# Nanobody substitutions against a DUF4298 protein

The target was a DUF4298 domain-containing protein from Oligella.

Target sequence: MEQQFKHIKQMEHILNQMNELMETLRTTHAQWAEVQADYDALVSYYGSAQWHADNEAYDRGELPKDLPCGVLSEDAVFNLIAEQQAVAVEFVKLGAEILSK

Starting nanobody (both chains numbered sequentially): QVKLQQSGGGLVQPGGSLRLSCAASESIAGVIVVGWYRQAPGNQRELVATIILPSTINYADSVKGRFTISRDNAKNTVYLQMNNLEPGDTAVYYCNLKRLGSSGGRVDYWGQGTQVTVSS

A model of the two together, with the target as the first chain:
Amino acid sequence: MEQQFKHIKQMEHILNQMNELMETLRTTHAQWAEVQADYDALVSYYGSAQWHADNEAYDRGELPKDLPCGVLSEDAVFNLIAEQQAVAVEFVKLGAEILSK
Amino acid sequence: QVKLQQSGGGLVQPGGSLRLSCAASESIAGVIVVGWYRQAPGNQRELVATIILPSTINYADSVKGRFTISRDNAKNTVYLQMNNLEPGDTAVYYCNLKRLGSSGGRVDYWGQGTQVTVSS
Repeated sequence: MEQQFKHIKQMEHILNQMNELMETLRTTHAQWAEVQADYDALVSYYGSAQWHADNEAYDRGELPKDLPCGVLSEDAVFNLIAEQQAVAVEFVKLGAEILSK
Repeated sequence: QVKLQQSGGGLVQPGGSLRLSCAASESIAGVIVVGWYRQAPGNQRELVATIILPSTINYADSVKGRFTISRDNAKNTVYLQMNNLEPGDTAVYYCNLKRLGSSGGRVDYWGQGTQVTVSS
């Protein structure tokens, strides 16, 4: 291929990269939207009297020994809430930047 | 450090109303969890109400329908409106805020406590 057409190959590569990224974002966005009801249930549990009662039962050794209970760590759900907020903020910032050009 | 100043407690007759306030020394817009807890003499502290970002609200069963938690980000203040008060509501009430600290971990702030007494 002639050097006079190298720019077409470079632009085609960028187009392909952008198309692949857009497909990944669309798929991930759909998955994130789909999980929101489950996320809301998790957050509601974390803020509830039931979570506190379950946490106290854990502290008293009353839970089955092989039950995964990382959800009873105060930091686990708290950190997830903070992370989702931070990711959402970054998407809003990027969207605003792109649309305001 | 966030400082929390509570107000609005006192003595009230059964059936009465009180509004508790919890004023923060810094912005509460990014605070992830706000909550009210109470402790009567001889009892463990118990959850009364929470708001979790952005708008998930929980109430203890014993206060549901009578109490309302709210936040006013412009005034950096959290409220607990308490209606139809009963003698069983008598306790010291504490506000709690949970936010992400500058090092990335959860930091809790507690108010000094406000006595509410419901008695004839």

All structures and binding changes described here were predicted by computation rather than measured.

## Design 1: Thr56→Tyr and Lys98→Met

Thr56, in the binder's CDR2, rested against target Val43 and Ser44. Lys98, in CDR3, formed a salt bridge with target Glu74 and lay against Phe78. Changing them to tyrosine and methionine was predicted to be neutral, so the starting nanobody remained the best design so far.

Tyr56 reached target Tyr39, Asp40 and Val43 and hydrogen-bonded to Asp40, while Met98 kept Phe78 but lost the salt bridge. The effects may have cancelled, or both may have been small.

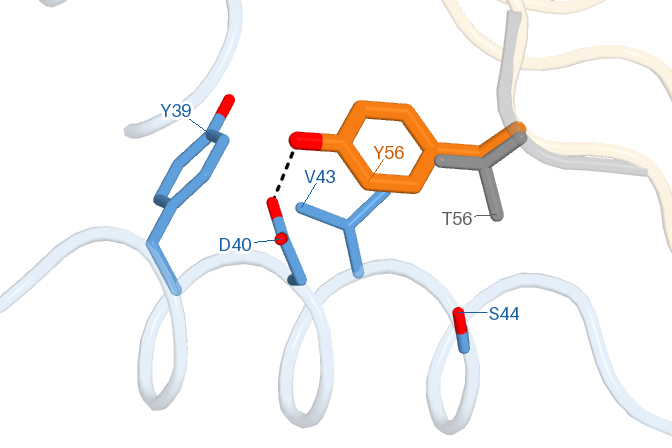
Thr56→Tyr beside target Tyr39, Asp40, Val43 and Ser44, with the old side chain gray, the new one orange and the target's residues blue. In every panel, a dashed line is a polar contact in that particular model; the description keeps to bonds found in a majority of the models.

## Design 2: Thr56→Tyr and Arg99→Met

The same replacement of Thr56 was paired with methionine at CDR3 Arg99, which only grazed target Phe78. Predicted affinity was higher, and both substitutions were carried forward.

Tyr56 again spread over target Tyr39, Asp40 and Val43, while Met99 remained peripheral. Binder Ile52 gained contact with target Ile81, and binder Asn58 lost a hydrogen bond to the target's Ser44 backbone. A broad ring that also hydrogen-bonded to Asp40 plausibly suited this helix surface, but neither substitution was tested alone.

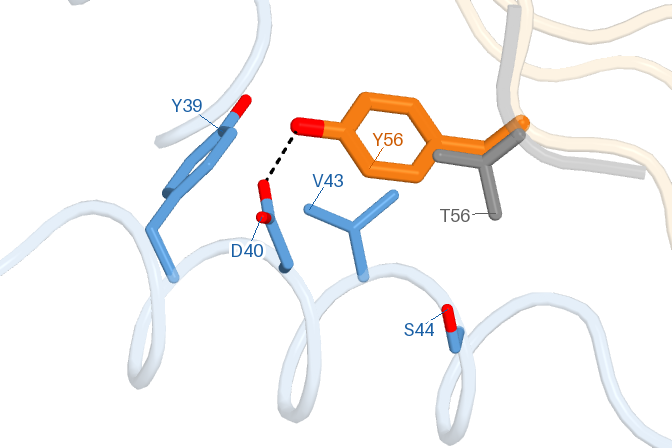
Thr56→Tyr with target Tyr39, Asp40, Val43 and Ser44.

## Design 3: Ser55→Asp

Ser55 in CDR2 had no consistent contact with the target. The calculation neither favored nor disfavored aspartate there, and serine was retained. Asp55 also stayed clear of the target, so its charge probably had little to act on.

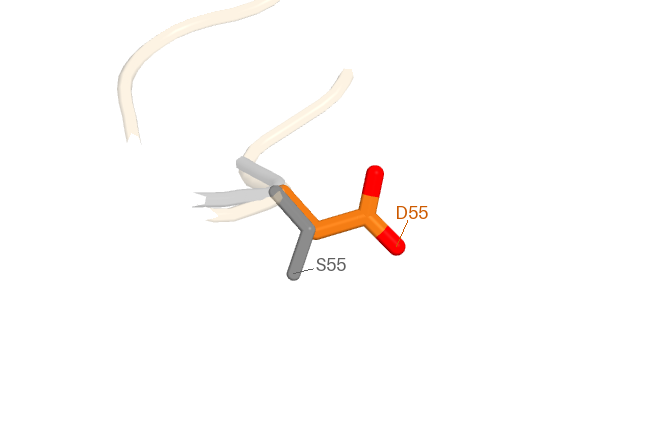
Ser55→Asp, with no target residue near enough to draw.

## Design 4: Ile52→Lys and Tyr56→Leu

In CDR2, Ile52 nestled against target Val43, Tyr46 and Ile81, and Tyr56 covered the patch around target Asp40. Introducing lysine and leucine was predicted to destabilize the complex greatly, and the pair was dropped.

Lys52 hydrogen-bonded to the backbone of target Val43 and Tyr46, but both new residues packed only against Val43. Binder Thr50 also lost its hydrogen bond to the target's Gly47 backbone. Placing a charge among hydrophobic groups and removing the ring could both have been costly.

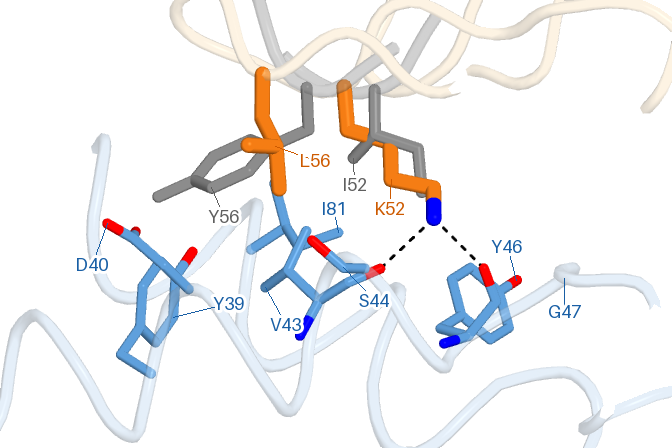
Ile52→Lys and Tyr56→Leu with target residues including Asp40, Val43, Tyr46 and Ile81.

## Design 5: Ser102→Pro

Ser102 lay in CDR3 without a lasting target contact. Proline left predicted affinity essentially unchanged and was not adopted. It made no steady contact either, and this part of the loop apparently tolerated a more restricted backbone.

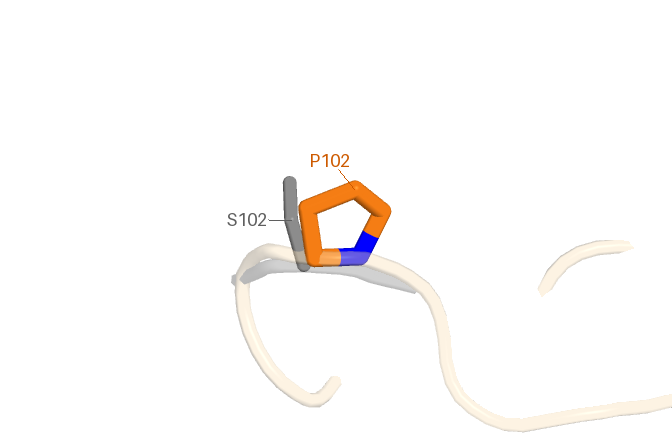
Ser102→Pro, with no target residue within drawing range.

## Design 6: Leu53→Ser

In the best design so far, CDR2 Leu53 just brushed target Ile81. Its replacement by serine was predicted to be neutral, and leucine stayed. Ser53 formed a hydrogen bond with target Gln85. Such a bond may gain little at the edge of an interface, where water competes for both partners.

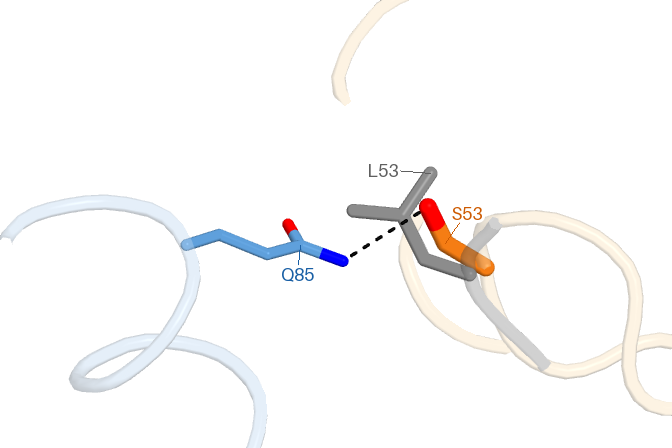
Leu53→Ser with target Gln85.

## Design 7: Ile52→Val and Tyr56→Phe

These substitutions trimmed a carbon from binder Ile52, which touched target Val43, Tyr46 and Ile81, and removed the hydroxyl from binder Tyr56, which hydrogen-bonded to target Asp40. The pair was disfavored by the calculation and set aside.

Val52 reached only Val43. Phe56 still lay against Asp40 and Val43, without the hydrogen bond or the contact with target Tyr39. Looser packing, the missing hydroxyl or both could account for the result.

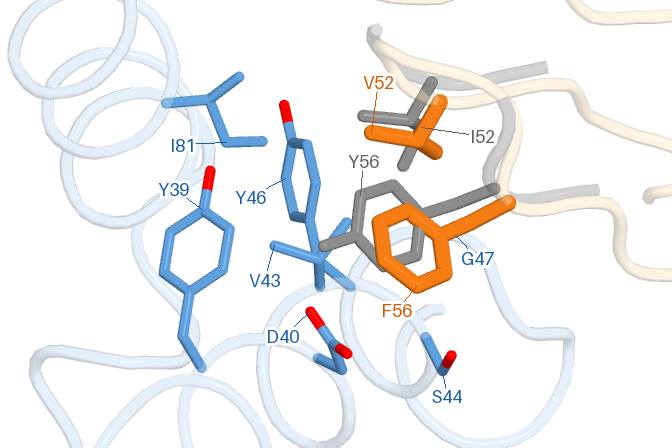
Ile52→Val and Tyr56→Phe with target residues including Asp40, Val43, Tyr46 and Ile81.

## Design 8: Pro54→Glu

Pro54 in CDR2 made no regular contact with the target. Glutamate at this position was predicted to be beneficial, giving a new best design so far that combined Glu54, Tyr56 and Met99.

Glu54 made no regular contact either, but its neighbors shifted. Binder Leu53 settled against target Ile81 as Ile52 left it, and binder Asn58 regained its hydrogen bond to the target's Ser44 backbone. Removing proline's constraint may have let the loop seat better, although the contacts did not establish a cause.

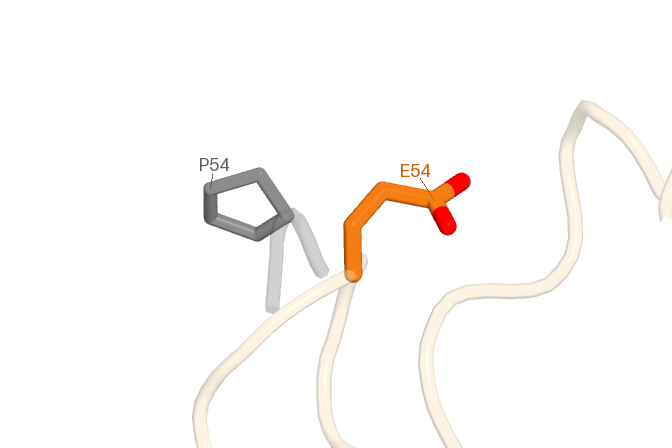
Pro54→Glu, with no target residue close enough to show.

## Design 9: Ile52→Val and Tyr56→His

Binder Ile52 now touched target Val43 and Tyr46, while Tyr56 lay against target Asp40 and Val43 and hydrogen-bonded to Asp40. With valine and histidine in their places, predicted affinity was much lower, and neither was kept.

His56 preserved tyrosine's contacts, including the hydrogen bond, whereas Val52 lost Tyr46. That loss, shared with design 7, suggested that valine was too short, though histidine's smaller, more polar ring may also have contributed.

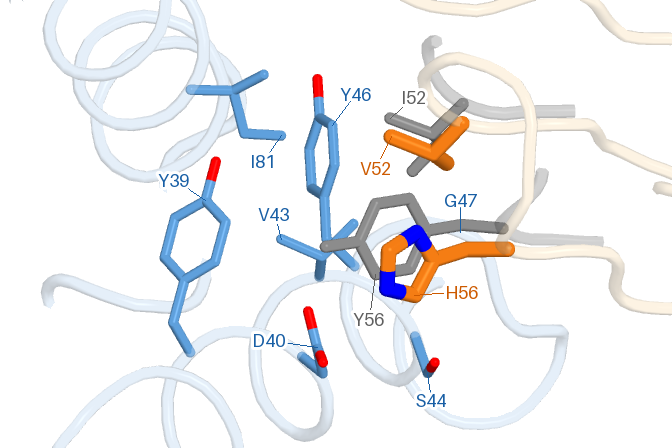
Ile52→Val and Tyr56→His with target residues including Asp40, Val43 and Tyr46.

## Design 10: Lys98→Met

Binder Lys98, which paired with target Glu74 and leaned on Phe78, was now changed to methionine alone. The calculation showed no clear preference, so lysine remained.

Met98 held on to Phe78 without the salt bridge, and binder Tyr37 lost a hydrogen bond to target His52. The charge therefore seemed dispensable when a long, nonpolar chain still covered the aromatic ring.

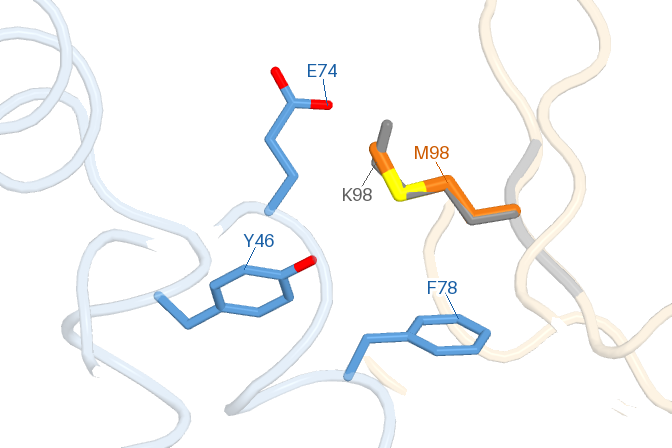
Lys98→Met with target Tyr46, Glu74 and Phe78.

## Design 11: Ile32→Leu and Asn58→Lys

Ile32 in CDR1 sat against target Phe78, Ile81 and Ala82. Asn58 in CDR2 hydrogen-bonded to the target's Ser44 backbone and touched Gly47 and Ser48. Substituting leucine and lysine was predicted to be strongly deleterious, and the design was discarded.

Leu32 lost Ile81, and Lys58 kept the hydrogen bond but left Gly47 and Ser48. In the binder's framework, Tyr37 parted from target His52 and Leu47 from target Ala49. These scattered losses suggested a poorer overall fit, which could not be assigned to either substitution.

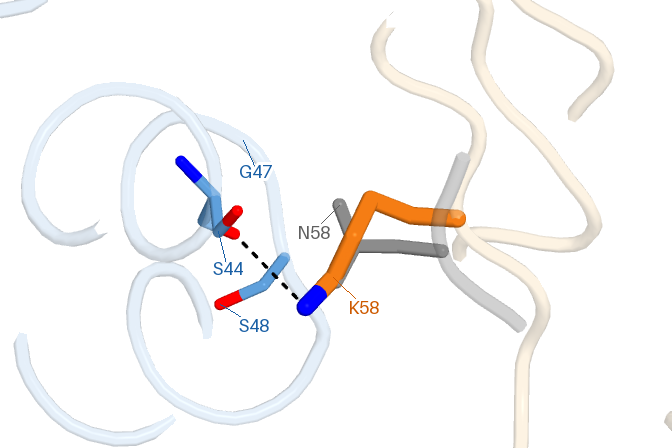
Asn58→Lys with target Ser44, Gly47 and Ser48.

## Design 12: Ile32→Phe and Tyr56→Thr

Binder Ile32, against target Phe78, Ile81 and Ala82, was enlarged to phenylalanine, while Tyr56, against target Asp40 and Val43, reverted to threonine. The combination was predicted to destabilize the complex and went no further.

Phe32 retained isoleucine's partners, but Thr56 fell back to target Val43 and Ser44, losing the hydrogen bond to Asp40. This was consistent with tyrosine being useful, although a cost from the bulkier Phe32 could not be excluded.

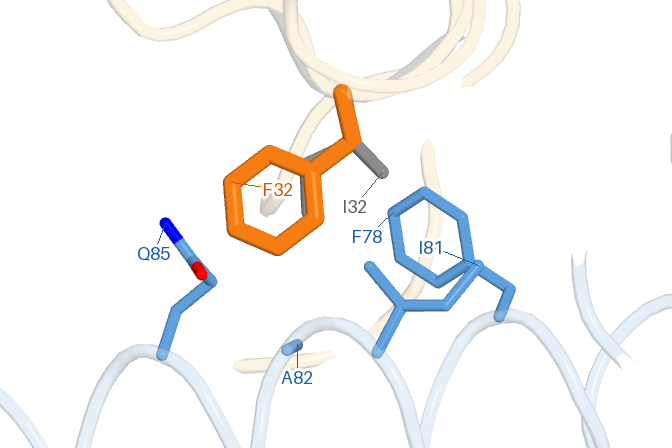
Ile32→Phe with target Phe78, Ile81, Ala82 and Gln85.

## Design 13: Thr50→Ile and Tyr56→Leu

Thr50 in CDR2 lay against target Gly47 and hydrogen-bonded to its backbone, while binder Tyr56 bonded to target Asp40. The calculation heavily disfavored isoleucine and leucine at these positions, so both were rejected.

Ile50 still touched Gly47 and Leu56 touched only target Val43, with neither side chain able to form a hydrogen bond. Binder Ile52 also lost target Tyr46. Nonpolar replacements probably left polar target groups without partners and disturbed the nearby packing.

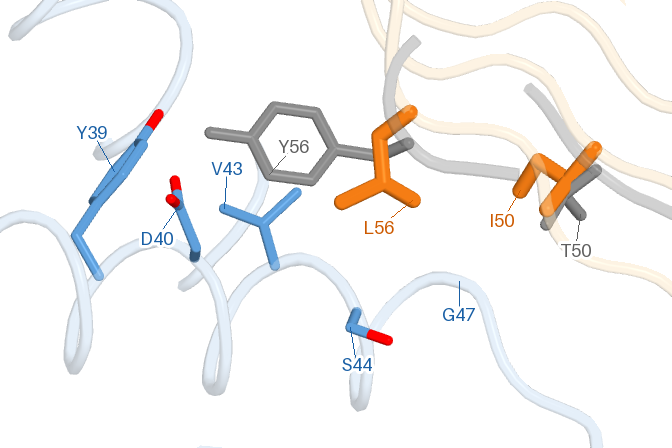
Thr50→Ile and Tyr56→Leu with target residues including Asp40, Val43 and Gly47.

## Design 14: Thr50→Asn and Lys98→His

Here binder Thr50, bonded to the target's Gly47 backbone, became asparagine, and binder Lys98, in contact with target Glu74 and Phe78, became histidine. Predicted affinity was far lower, and the best design so far stood.

Asn50 kept the hydrogen bond, and His98 kept Phe78 without the salt bridge. However, binder Leu47 lost target Ser48 and Ala49, and binder Asn58 lost its bond to target Ser44. Since design 10 had tolerated losing the salt bridge, the shape of one or both new side chains was the likelier problem.

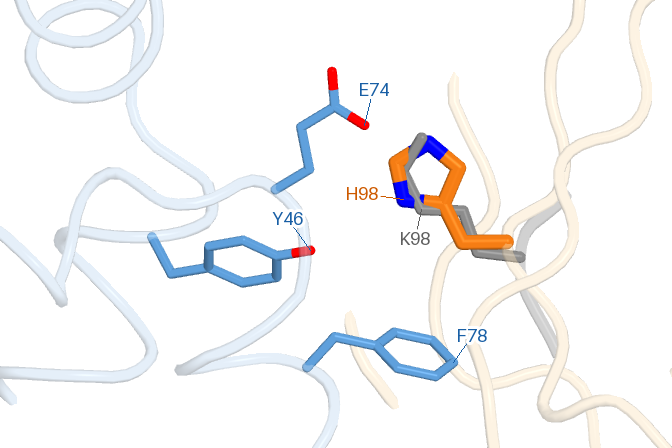
Lys98→His with target Tyr46, Glu74 and Phe78.

## Design 15: Ile52→Met

Binder Ile52, lying against target Val43 and Tyr46, was replaced with methionine. This single substitution was predicted to be highly deleterious, and isoleucine was retained.

Met52 touched the same residues and added target Gly47, so the contacts did not explain the result. Together with the valine and lysine designs, it suggested that this site preferred isoleucine's particular size and branched shape.

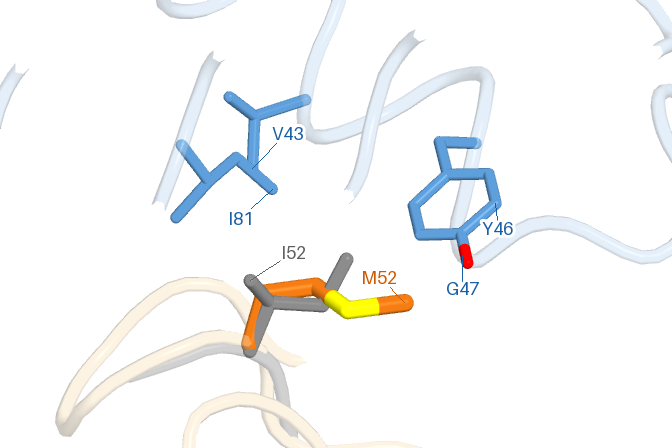
Ile52→Met with target Val43, Tyr46, Gly47 and Ile81.

## Design 16: Tyr56→Met and Arg106→Val

Binder Tyr56 hydrogen-bonded to target Asp40, while Arg106 in CDR3 formed a salt bridge with target Asp75 and lay along Glu74 and Phe78. Methionine and valine in their places were strongly disfavored by the calculation and were not kept.

Met56 touched target Asp40, Val43 and Ser44 without a hydrogen bond. Val106 kept Phe78 and bonded to Asp75 through its own backbone, but the salt bridge was gone. Weaker pairing with either acidic patch could have contributed, as could binder Ile52 losing target Tyr46.

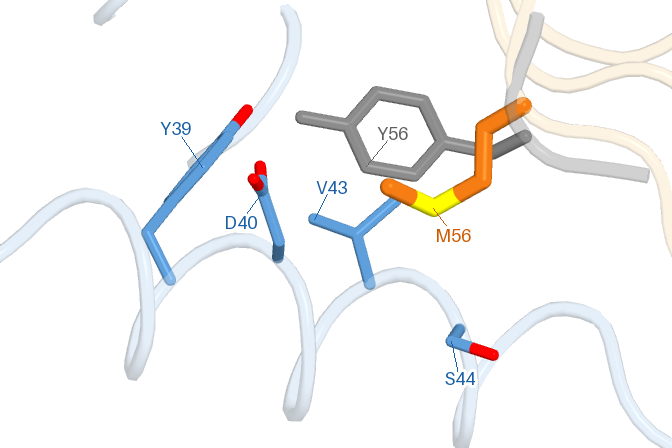
Tyr56→Met with target Tyr39, Asp40, Val43 and Ser44.

## The best design overall

Design 8 was the best, carrying Pro54→Glu, Thr56→Tyr and Arg99→Met. Its predicted affinity was much higher than that of the starting nanobody, and its interface was modelled with confidence.

Final sequence: QVKLQQSGGGLVQPGGSLRLSCAASESIAGVIVVGWYRQAPGNQRELVATIILESYINYADSVKGRFTISRDNAKNTVYLQMNNLEPGDTAVYYCNLKMLGSSGGRVDYWGQGTQVTVSS

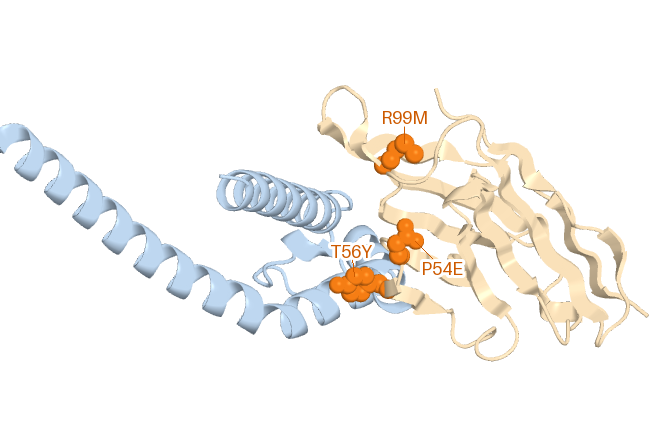
The final complex, with the target pale blue, the binder pale orange and the side chains that differ from the start as orange spheres.

## What the predictions favor against this target

Along the target surface from Asp40 to Gly47, the predictions favored a closely fitted CDR2. Isoleucine at binder position 52 suited target Val43 and Tyr46, and tyrosine at 56 offered both a ring and a hydrogen bond to Asp40. Compact, polar Thr50 and Asn58 met the target backbone at Gly47 and Ser44. Framework Tyr37 and Leu47, never varied, extended the interface to target Ser48, Ala49 and His52.

Around target Phe78, Ile81 and Ala82, the favored design supplied hydrophobic packing from binder Ile32, Val33, Leu53 and Leu100. Arg106 and Lys98 paired with target Asp75 and Glu74, although methionine served about as well at 98. Glutamate was favored over proline at binder position 54 without touching the target, while the substitutions tried at 53, 55 and 102 made little predicted difference.

The clearest change to avoid was methionine at binder position 52. Every design that replaced Ile32, Thr50, Tyr56, Asn58 or Arg106 also had lower predicted affinity, but those substitutions came in pairs, so their individual costs remained uncertain.